The starting design was a helical minibinder of 84 residues, set against an RNA-binding S4 domain-containing protein from Bacillota. All structures and effects on binding described here were computed, so they are presumably sensible estimates but not measurements.

Target sequence, possibly a single domain of the protein: MKKVKIHTPFIKLNQLLKWTNAAESGAAANHMIAEGRVKVNGQPELRKGRKIYPGDTVEVDQAESFLVE

Starting binder: DREKLQLIKRVVKIVNQVDSSIERLEKRGDGAAKAAIRKLEQVIDQLSALVQALQDNKVTMAQVRKRVRELVREWKAVVRAANQ

The two are predicted to dock like this:
């Protein structure tokens, strides 16, 4: 599990995926989310603009996980 | 199947449109906006559950289309009420 520190109250899910290089671009992040490849706190998330707060866990393709702090 | 995938993509697009309505309501901050947000979050949860059920072959495309129409009507009604 990788730890990712944010310096804002939250980060949008598609922005997080781009910032962590889990996605090459915002468009790629949006497609990844729409395809059901992303979970937040163990639940599939389809909202590209889902707010991710410190303490949230994001998982991509059941492989790469991030704990946002 | 191509038709199933297209329906899933359409429902996901609607999920994100409802989320945009939530974003606009969050900027207001009043009690009517907060009540509307809670209702729209429930709409998103139900739409997301439909996508999962369709992917798992637990519901038919006809059932999804019918339920999506109902949820879209609810979404629009909630936004209209909040703007009054």
């Amino acid at each position: 599990m990788k730890k990712v520190k944010i310096h804002t109250p939250f980060i949008k899910l598609n922005q997080l995926l781009k910032w962590t290089n889990a996605a090459e671009s915002g468009a790629a992040a949006n497609h990844m989310i729409a395809e059901g490849r992303v979970k937040v706190n163990g639940q599939p998330e389809l909202r590209k603009g889902r707010k991710i707060y410190p303490g949230d866990t994001v998982e991509v393709d059941q492989a790469e996980s991030f704990l946002v702090e | 199947d191509r038709e199933k995938l297209q329906l899933i993509k359409r429902v996901v697009k609607i999920v994100n449109q409802v989320d945009s309505s939530i974003e606009r309501l969050e900027k207001r901050g009043d009690g009517a906006a907060k009540a509307a947000i809670r209702k729209l979050e429930q709409v998103i949860d139900q739409l997301s559950a439909l996508v999962q059920a369709l992917q798992d072959n637990k519901v038919t495309m006809a059932q999804v289309r019918k339920r999506v129409r109902e949820l879209v009507r609810e979404w629009k009604a909630v936004v209209r009420a909040a703007n009054q």

The binder met the target with its first two helices. On helix 1, Val12 lay against target Ala34 and Leu46, Asn16 hydrogen-bonded to the backbone of target Leu46 and Lys48, and Asp19 rested on target Arg47. Farther along, Glu23 and Glu26 formed salt bridges with target Lys12 and Lys51, respectively. From helix 2, Ile44 leaned on target Arg47 and Val51 on target Leu46. Each candidate was built from and compared with the best design so far, called the reference.

## Candidate 1

V12P, V15K, E23Y and Q52N together were predicted to diminish binding greatly. The binder could no longer be placed reliably on the target. Proline may have distorted helix 1 where Val12 had met target Ala34 and Leu46, and tyrosine could not keep the salt bridge to target Lys12. Binder Val15 and Gln52 had made only glancing contacts.

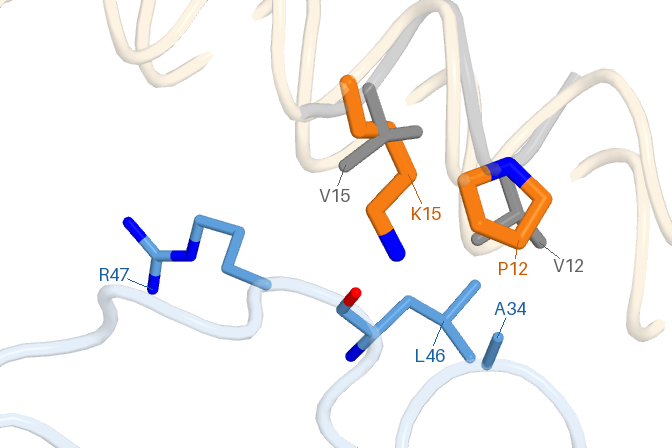
V15K and V12P laid onto the earlier pose near target Ala34, Leu46 and Arg47, with old side chains gray, new ones orange and target residues blue. In every panel, a dashed line is a polar contact in that particular model; the text goes by what most predictions agree on, which may be fewer bonds.

## Candidate 2

With V15L, D19K, E23Q and V51W, computed binding went down sharply. No dependable pose emerged. Lysine put a positive charge where binder Asp19 had faced target Arg47, and tryptophan added much bulk where binder Val51 had met target Leu46. Either could have hurt, as could losing the charge of binder Glu23.

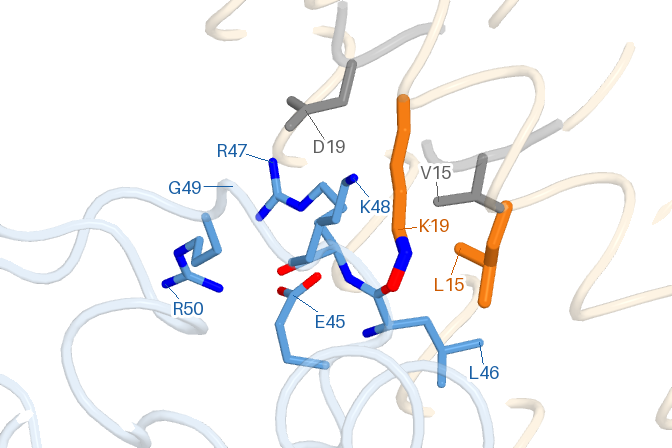
D19K and V15L beside the target stretch from Glu45 to Arg50.

## Candidate 3

The predicted effect of D1S, R10Q, D19G and S20K was negative. The binder's placement became uncertain. Of the replaced residues, only Asp19 had been in steady contact, lying against target Arg47. Glycine removes that side chain and tends to loosen helices, which made it a plausible but unproven cause.

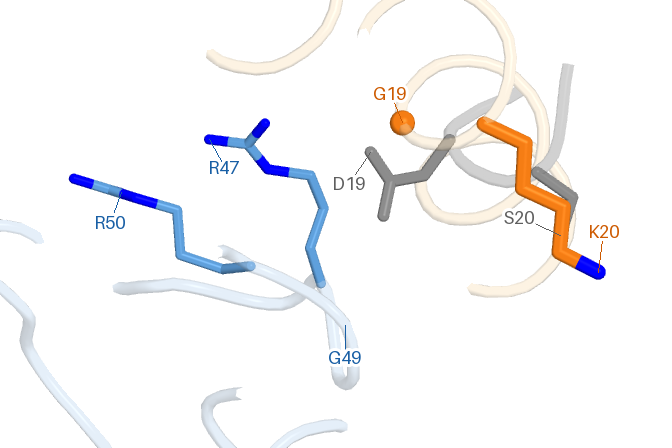
D19G and S20K near target Arg47, Gly49 and Arg50.

## Candidate 4

Combining E26Y, I44E, S48I and V51Y gave a large predicted loss. The complex was too uncertain for new contacts to be read. Tyrosine at binder position 26 gave up the charge that had paired with target Lys51, and glutamate replaced the hydrophobic side chain beside target Arg47. The larger residues at positions 48 and 51 of helix 2 may also have crowded target Leu46.

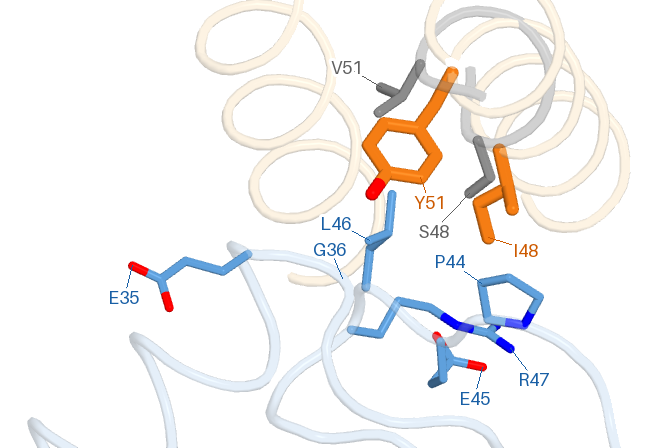
V51Y and S48I with target Glu35, Gly36 and Pro44 through Arg47.

## Candidate 5

V12T alone was predicted to be very harmful. Binder Val12 had nestled against target Ala34 and Leu46, whereas the threonine version found no clear seat. Threonine has nearly the shape of valine but trades a methyl group for a hydroxyl, which suggested that this nonpolar patch accepted a polar group poorly.

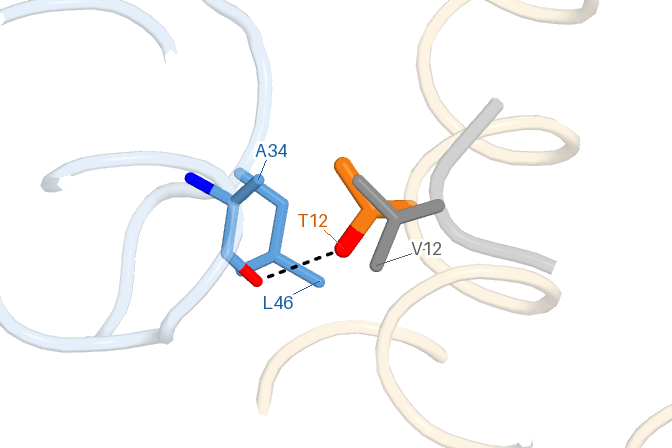
V12T facing target Ala34 and Leu46.

## Candidate 6

Computed binding went down steeply with N16E. The amide of binder Asn16 had hydrogen-bonded to the backbone of target Leu46 and Lys48, and without it the pose was unresolved. Glutamate is longer and, when charged, cannot donate a hydrogen bond through its side chain, so it probably could not reproduce that grip on the loop.

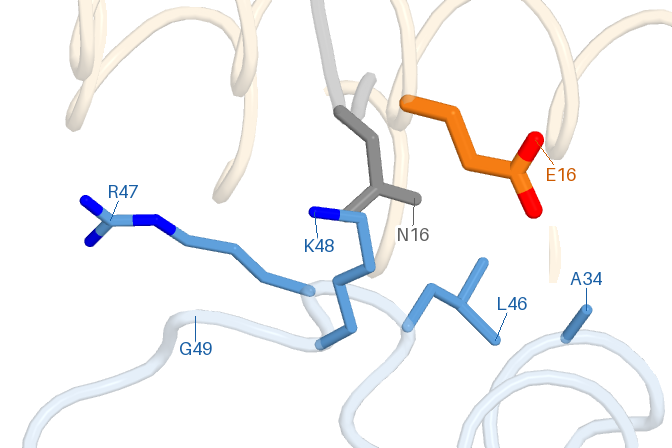
N16E with target Ala34 and Leu46 through Gly49.

## Candidate 7

E23I was predicted to diminish binding. Glu23 on helix 1 had formed a salt bridge with target Lys12, while isoleucine made no lasting contact in its place. The charge pair apparently contributed in the starting pose, and the starting design remained the reference.

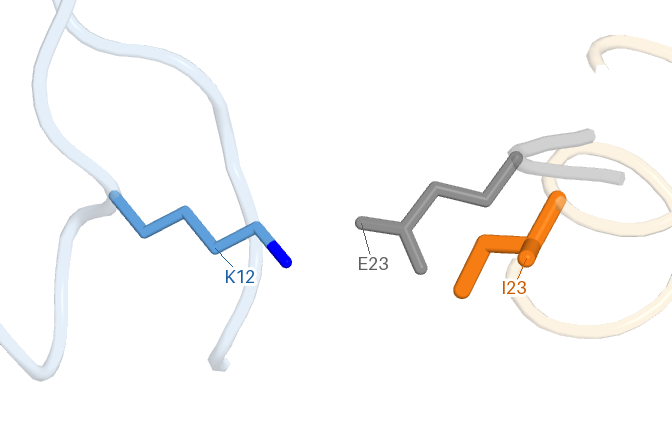
E23I near target Lys12.

## Candidate 8

V12A was predicted to boost binding greatly, and this candidate became the reference. Alanine still lay against target Ala34 and Leu46, but the binder shifted. Leu5, Ile8 and Lys9, early in helix 1, now rested on target Glu35, while binder Glu23 and Glu26 lost their salt bridges to target Lys12 and Lys51.

The smaller side chain probably let the helix settle into a better fit while keeping the contact nonpolar, and that fit seems to have outweighed both salt bridges. Trimming a single side chain thus changed contacts several helical turns away.

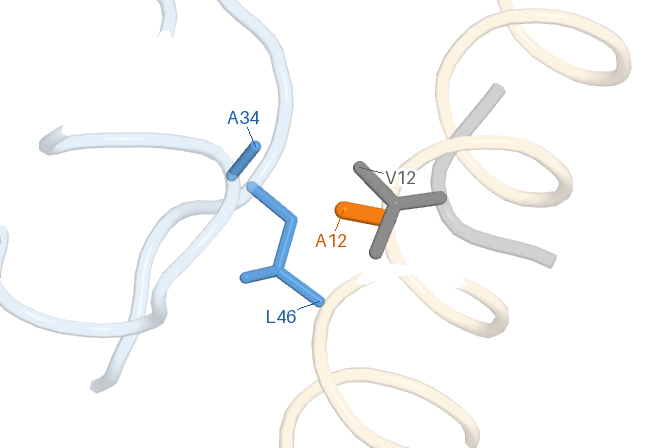
V12A facing target Ala34 and Leu46.

## Candidate 9

A35V was predicted to be harmless, leaving binding about the same. Neither alanine nor valine at this position on helix 2 kept contact with the target, so the added bulk presumably had nothing to act on. The substitution was not carried forward.

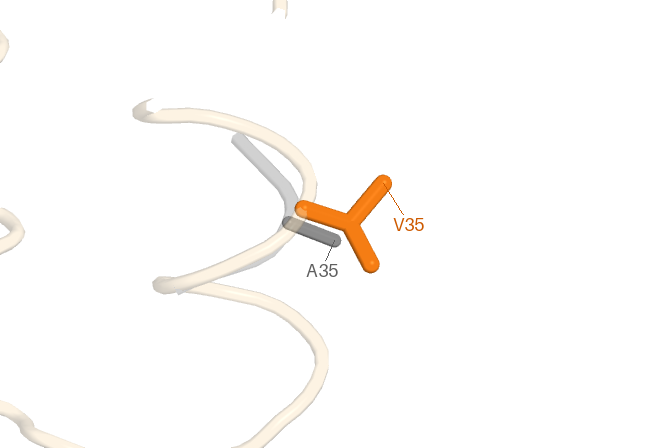
A35V, with no target residue close enough to be drawn.

## Candidate 10

D1S, V15A, I22V and K27A brought a predicted gain, and all four passed into the new reference. Only binder position 15 touched the target: valine had lain against target Leu46 and Arg47, and alanine kept just the leucine contact. Meanwhile, binder Asp19 gained a salt bridge with target Arg47, and binder Asp45 a hydrogen bond to target Gln43. The shorter side chain may have given the arginine room to pair with Asp19, although V15A was not tested alone and could not be credited separately.

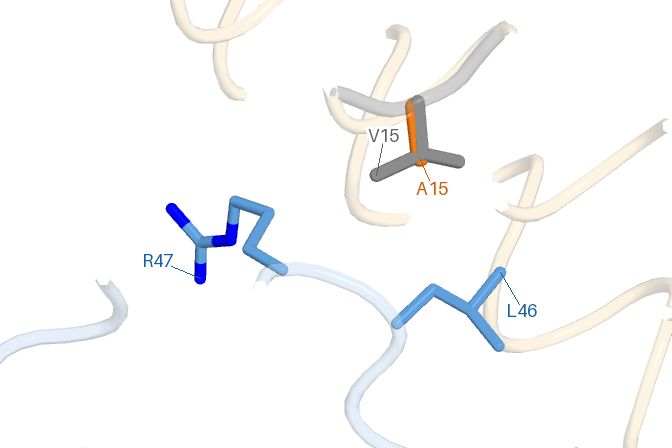
V15A beside target Leu46 and Arg47.

## Candidate 11

For K9T, A15L, D19P and D45E, the predicted effect was strongly negative. Binder Lys9 and Asp19 had formed salt bridges with target Glu35 and Arg47, but threonine merely grazed target Ala34, and proline hardly reached the arginine. Binder Glu45 lost the hydrogen bond to target Gln43. Binder Leu15 kept contact with target Leu46, joined by binder Val11, yet this apparently could not offset the missing charge pairs and a proline within the helix.

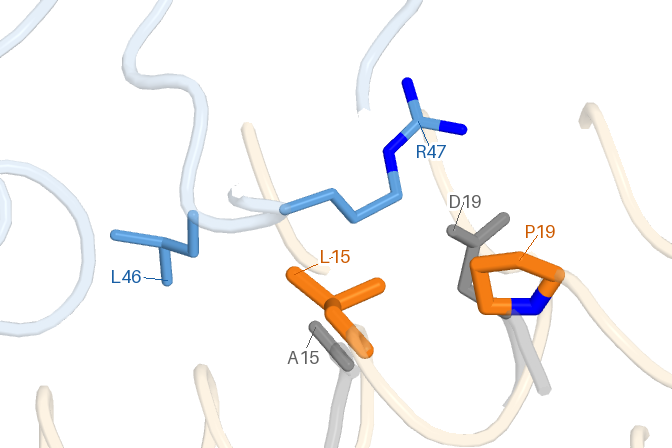
A15L and D19P beside target Leu46 and Arg47.

## Candidate 12

A large predicted loss followed L5S, I8V, A12S and Q52M. Binder Ser5 lost touch with target Glu35, and binder Asp45 lost its hydrogen bond to target Gln43, while the other replaced positions kept their partners. Serine at binder position 12 brought a hydroxyl to target Ala34 and Leu46, recalling V12T, but its share of the loss could not be separated.

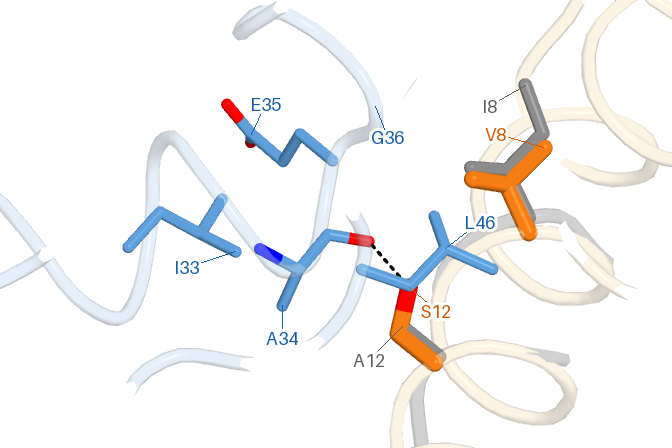
A12S and I8V with target Ile33 through Gly36 and Leu46.

## Candidate 13

S48K left computed binding essentially unchanged and was not kept. Ser48 on helix 2 had touched target Gln43 and hydrogen-bonded to the backbone of target Pro44. Lysine stretched along target Gln43, Glu45 and Leu46, with a hydrogen bond to the glutamine and a salt bridge to the glutamate. However, it also approached the positive charges of target Arg47 and Arg50, and binder Asp45 lost its hydrogen bond. The benefits and costs seemed to cancel.

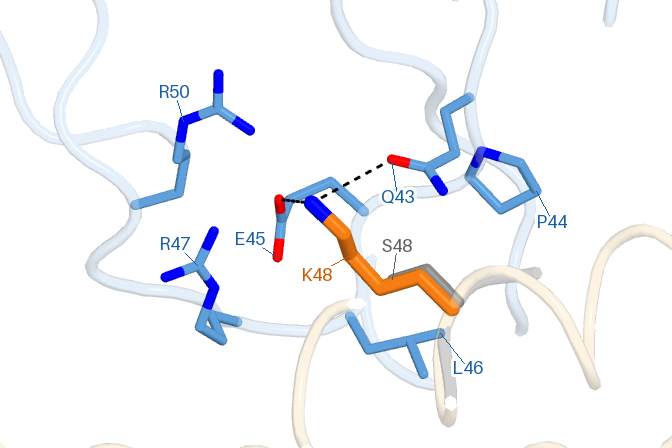
S48K with target Gln43 through Arg47 and Arg50.

## Candidate 14

The predicted effect of D45E was neutral, and the reference stood. The longer acid on helix 2 only brushed target Gln43, where aspartate had made a hydrogen bond, and binder Ser48 no longer rested on that glutamine. These contacts therefore appeared to be worth little.

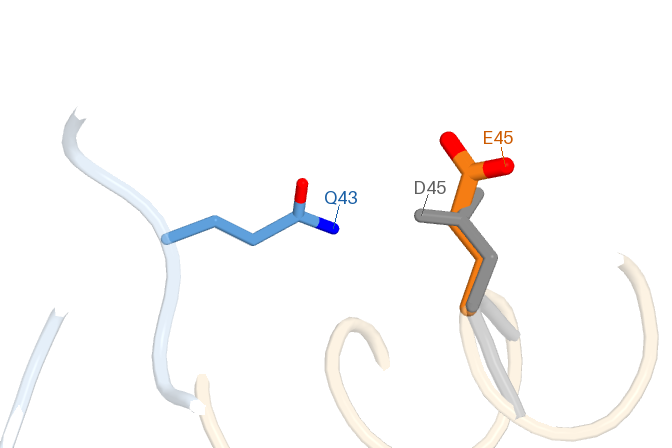
D45E near target Gln43.

## Candidate 15

D19K on its own was predicted to diminish binding severely. Binder Asp19 had both lain against target Arg47 and formed a salt bridge with it, and the lysine version could not be positioned with any certainty. Reversing the charge likely turned attraction into repulsion, which may also have contributed in candidate 2.

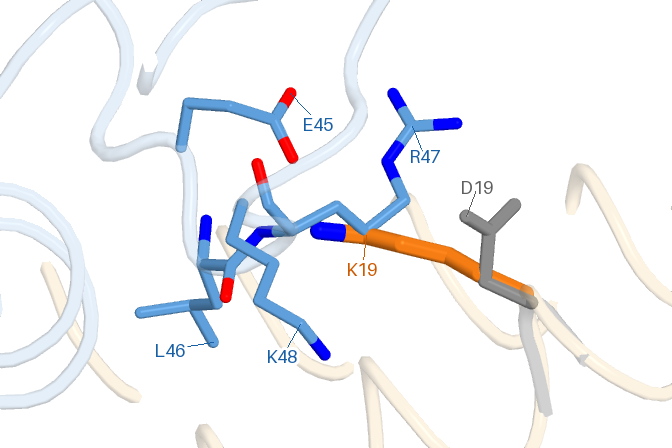
D19K laid onto the earlier pose, with target Glu45 through Lys48.

## Candidate 16

Together, K9Y, N16Y, L47I and Q52H were predicted to be highly harmful. No trustworthy arrangement of the complex remained. The tyrosines replaced binder Lys9, the partner of target Glu35, and binder Asn16, whose backbone hydrogen bonds a bulky ring probably could not mimic. Any part played by the helix 2 substitutions, near target Leu46 and Pro44, was unclear.

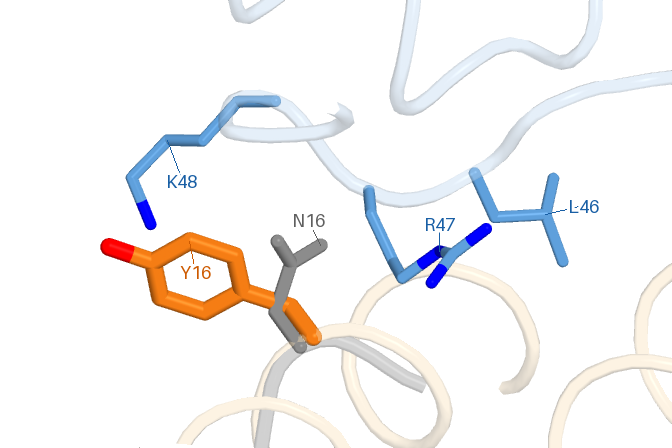
N16Y laid onto the earlier pose, with target Leu46, Arg47 and Lys48.

## Candidate 17

K9A, A12M, I44Q and S48H sent computed binding far down. The binder lacked a well-defined position. Methionine may have been too long for the space beside target Ala34 and Leu46, where even valine had fared much worse than alanine. The other substitutions removed the charge facing target Glu35 and altered the side chains against target Arg47 and Gln43, so several causes were possible.

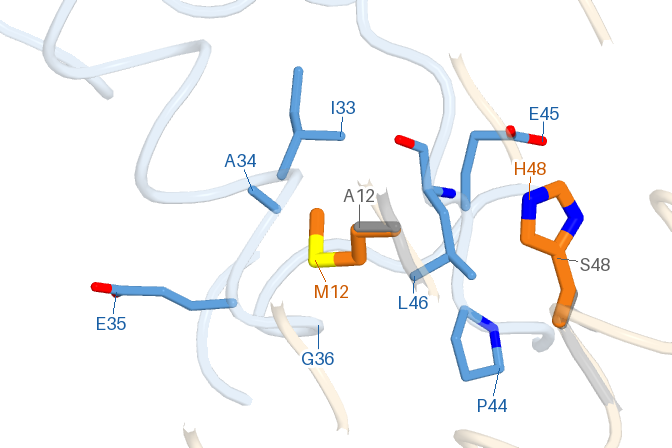
S48H and A12M laid onto the earlier pose, with target Ile33 through Gly36 and Pro44 through Leu46.

## Candidate 18

A15D, N16E, D45N and S48Q produced a heavy predicted loss. The pose was again doubtful. N16E had already been very harmful alone in the modelled starting design, and aspartate now put a charge where binder Ala15 had met hydrophobic target Leu46. These were likelier causes than the changes at binder positions 45 and 48, each of which had tolerated a different substitution.

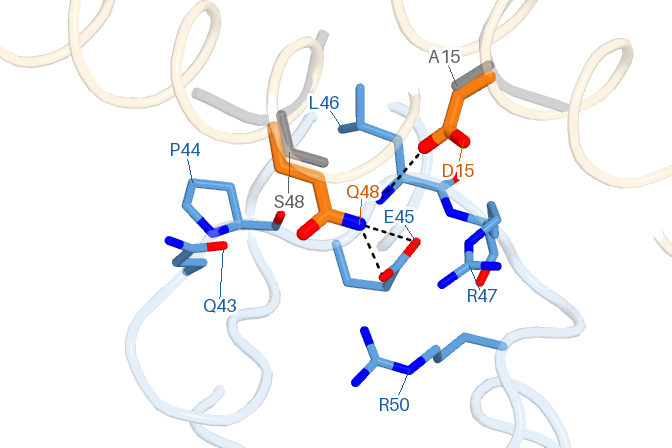
S48Q and A15D with target Gln43 through Arg47 and Arg50.

## Candidate 19

With S20K, D45S, Q52G and M61R, computed binding stayed about level, and none of them was kept. Binder positions 20 and 61 had no steady partner before or after. Serine gave up the hydrogen bond to target Gln43, and glycine gave up most of the contact with target Pro44, suggesting that this part of helix 2 was forgiving.

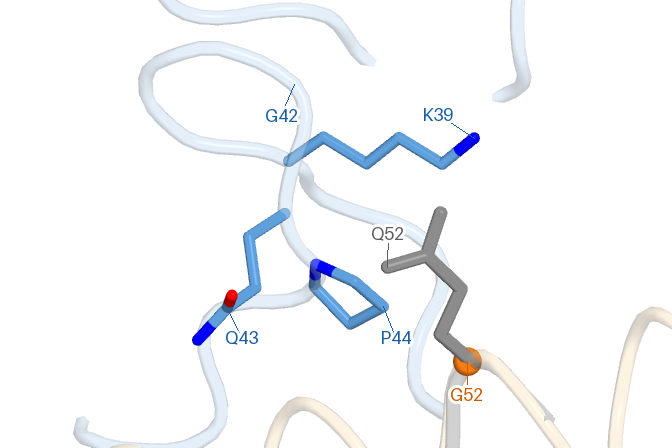
Q52G near target Lys39, Gly42, Gln43 and Pro44.

## The final design and what the predictions favored

The best design overall was candidate 10, which carried D1S, V12A, V15A, I22V and K27A. It showed a large predicted gain over the start, and its interface was modelled with confidence.

Final binder: SREKLQLIKRVAKIANQVDSSVERLEARGDGAAKAAIRKLEQVIDQLSALVQALQDNKVTMAQVRKRVRELVREWKAVVRAANQ

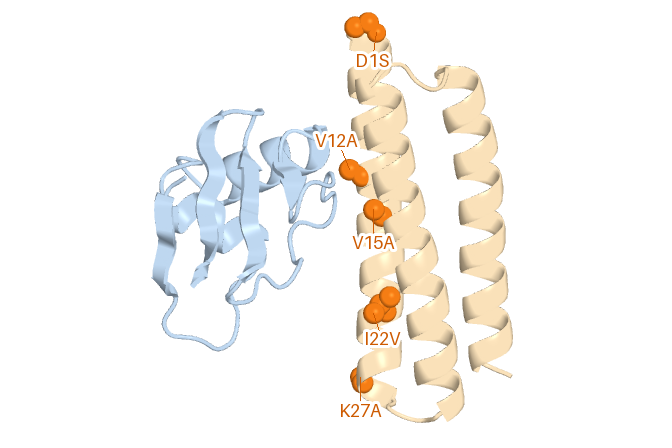
The whole final complex, with the target pale blue, the binder pale orange and side chains that differ from the start as orange spheres.

The predictions favored a binder whose first helix fitted closely against target Ala34 and Glu35 and the target loop from Leu46 to Lys48. The clearest preferences, each backed by a single substitution, were a small nonpolar alanine at binder position 12, asparagine at 16 to hydrogen-bond with the loop backbone, and aspartate at 19 to pair with target Arg47. Grouped substitutions gave weaker support for alanine at binder position 15, and for binder Leu5, Ile8 and positively charged Lys9 around target Glu35.

On helix 2, the hydrophobic Ile44 and Val51 covered target Arg47, Leu46 and Pro44, but were only ever changed alongside other residues. Binder Gln55, which hydrogen-bonded to the backbone of target Gly36, was never varied. Binder positions 45, 48 and 52 accepted some substitutions without any predicted benefit.

The predictions argued against polar or bulky side chains at binder position 12, replacing binder Asn16, a positive charge at binder position 19 and, less directly, proline or glycine within helix 1. Above all, they favored small nonpolar side chains on helix 1 opposite target Leu46, with complementary charges on either side.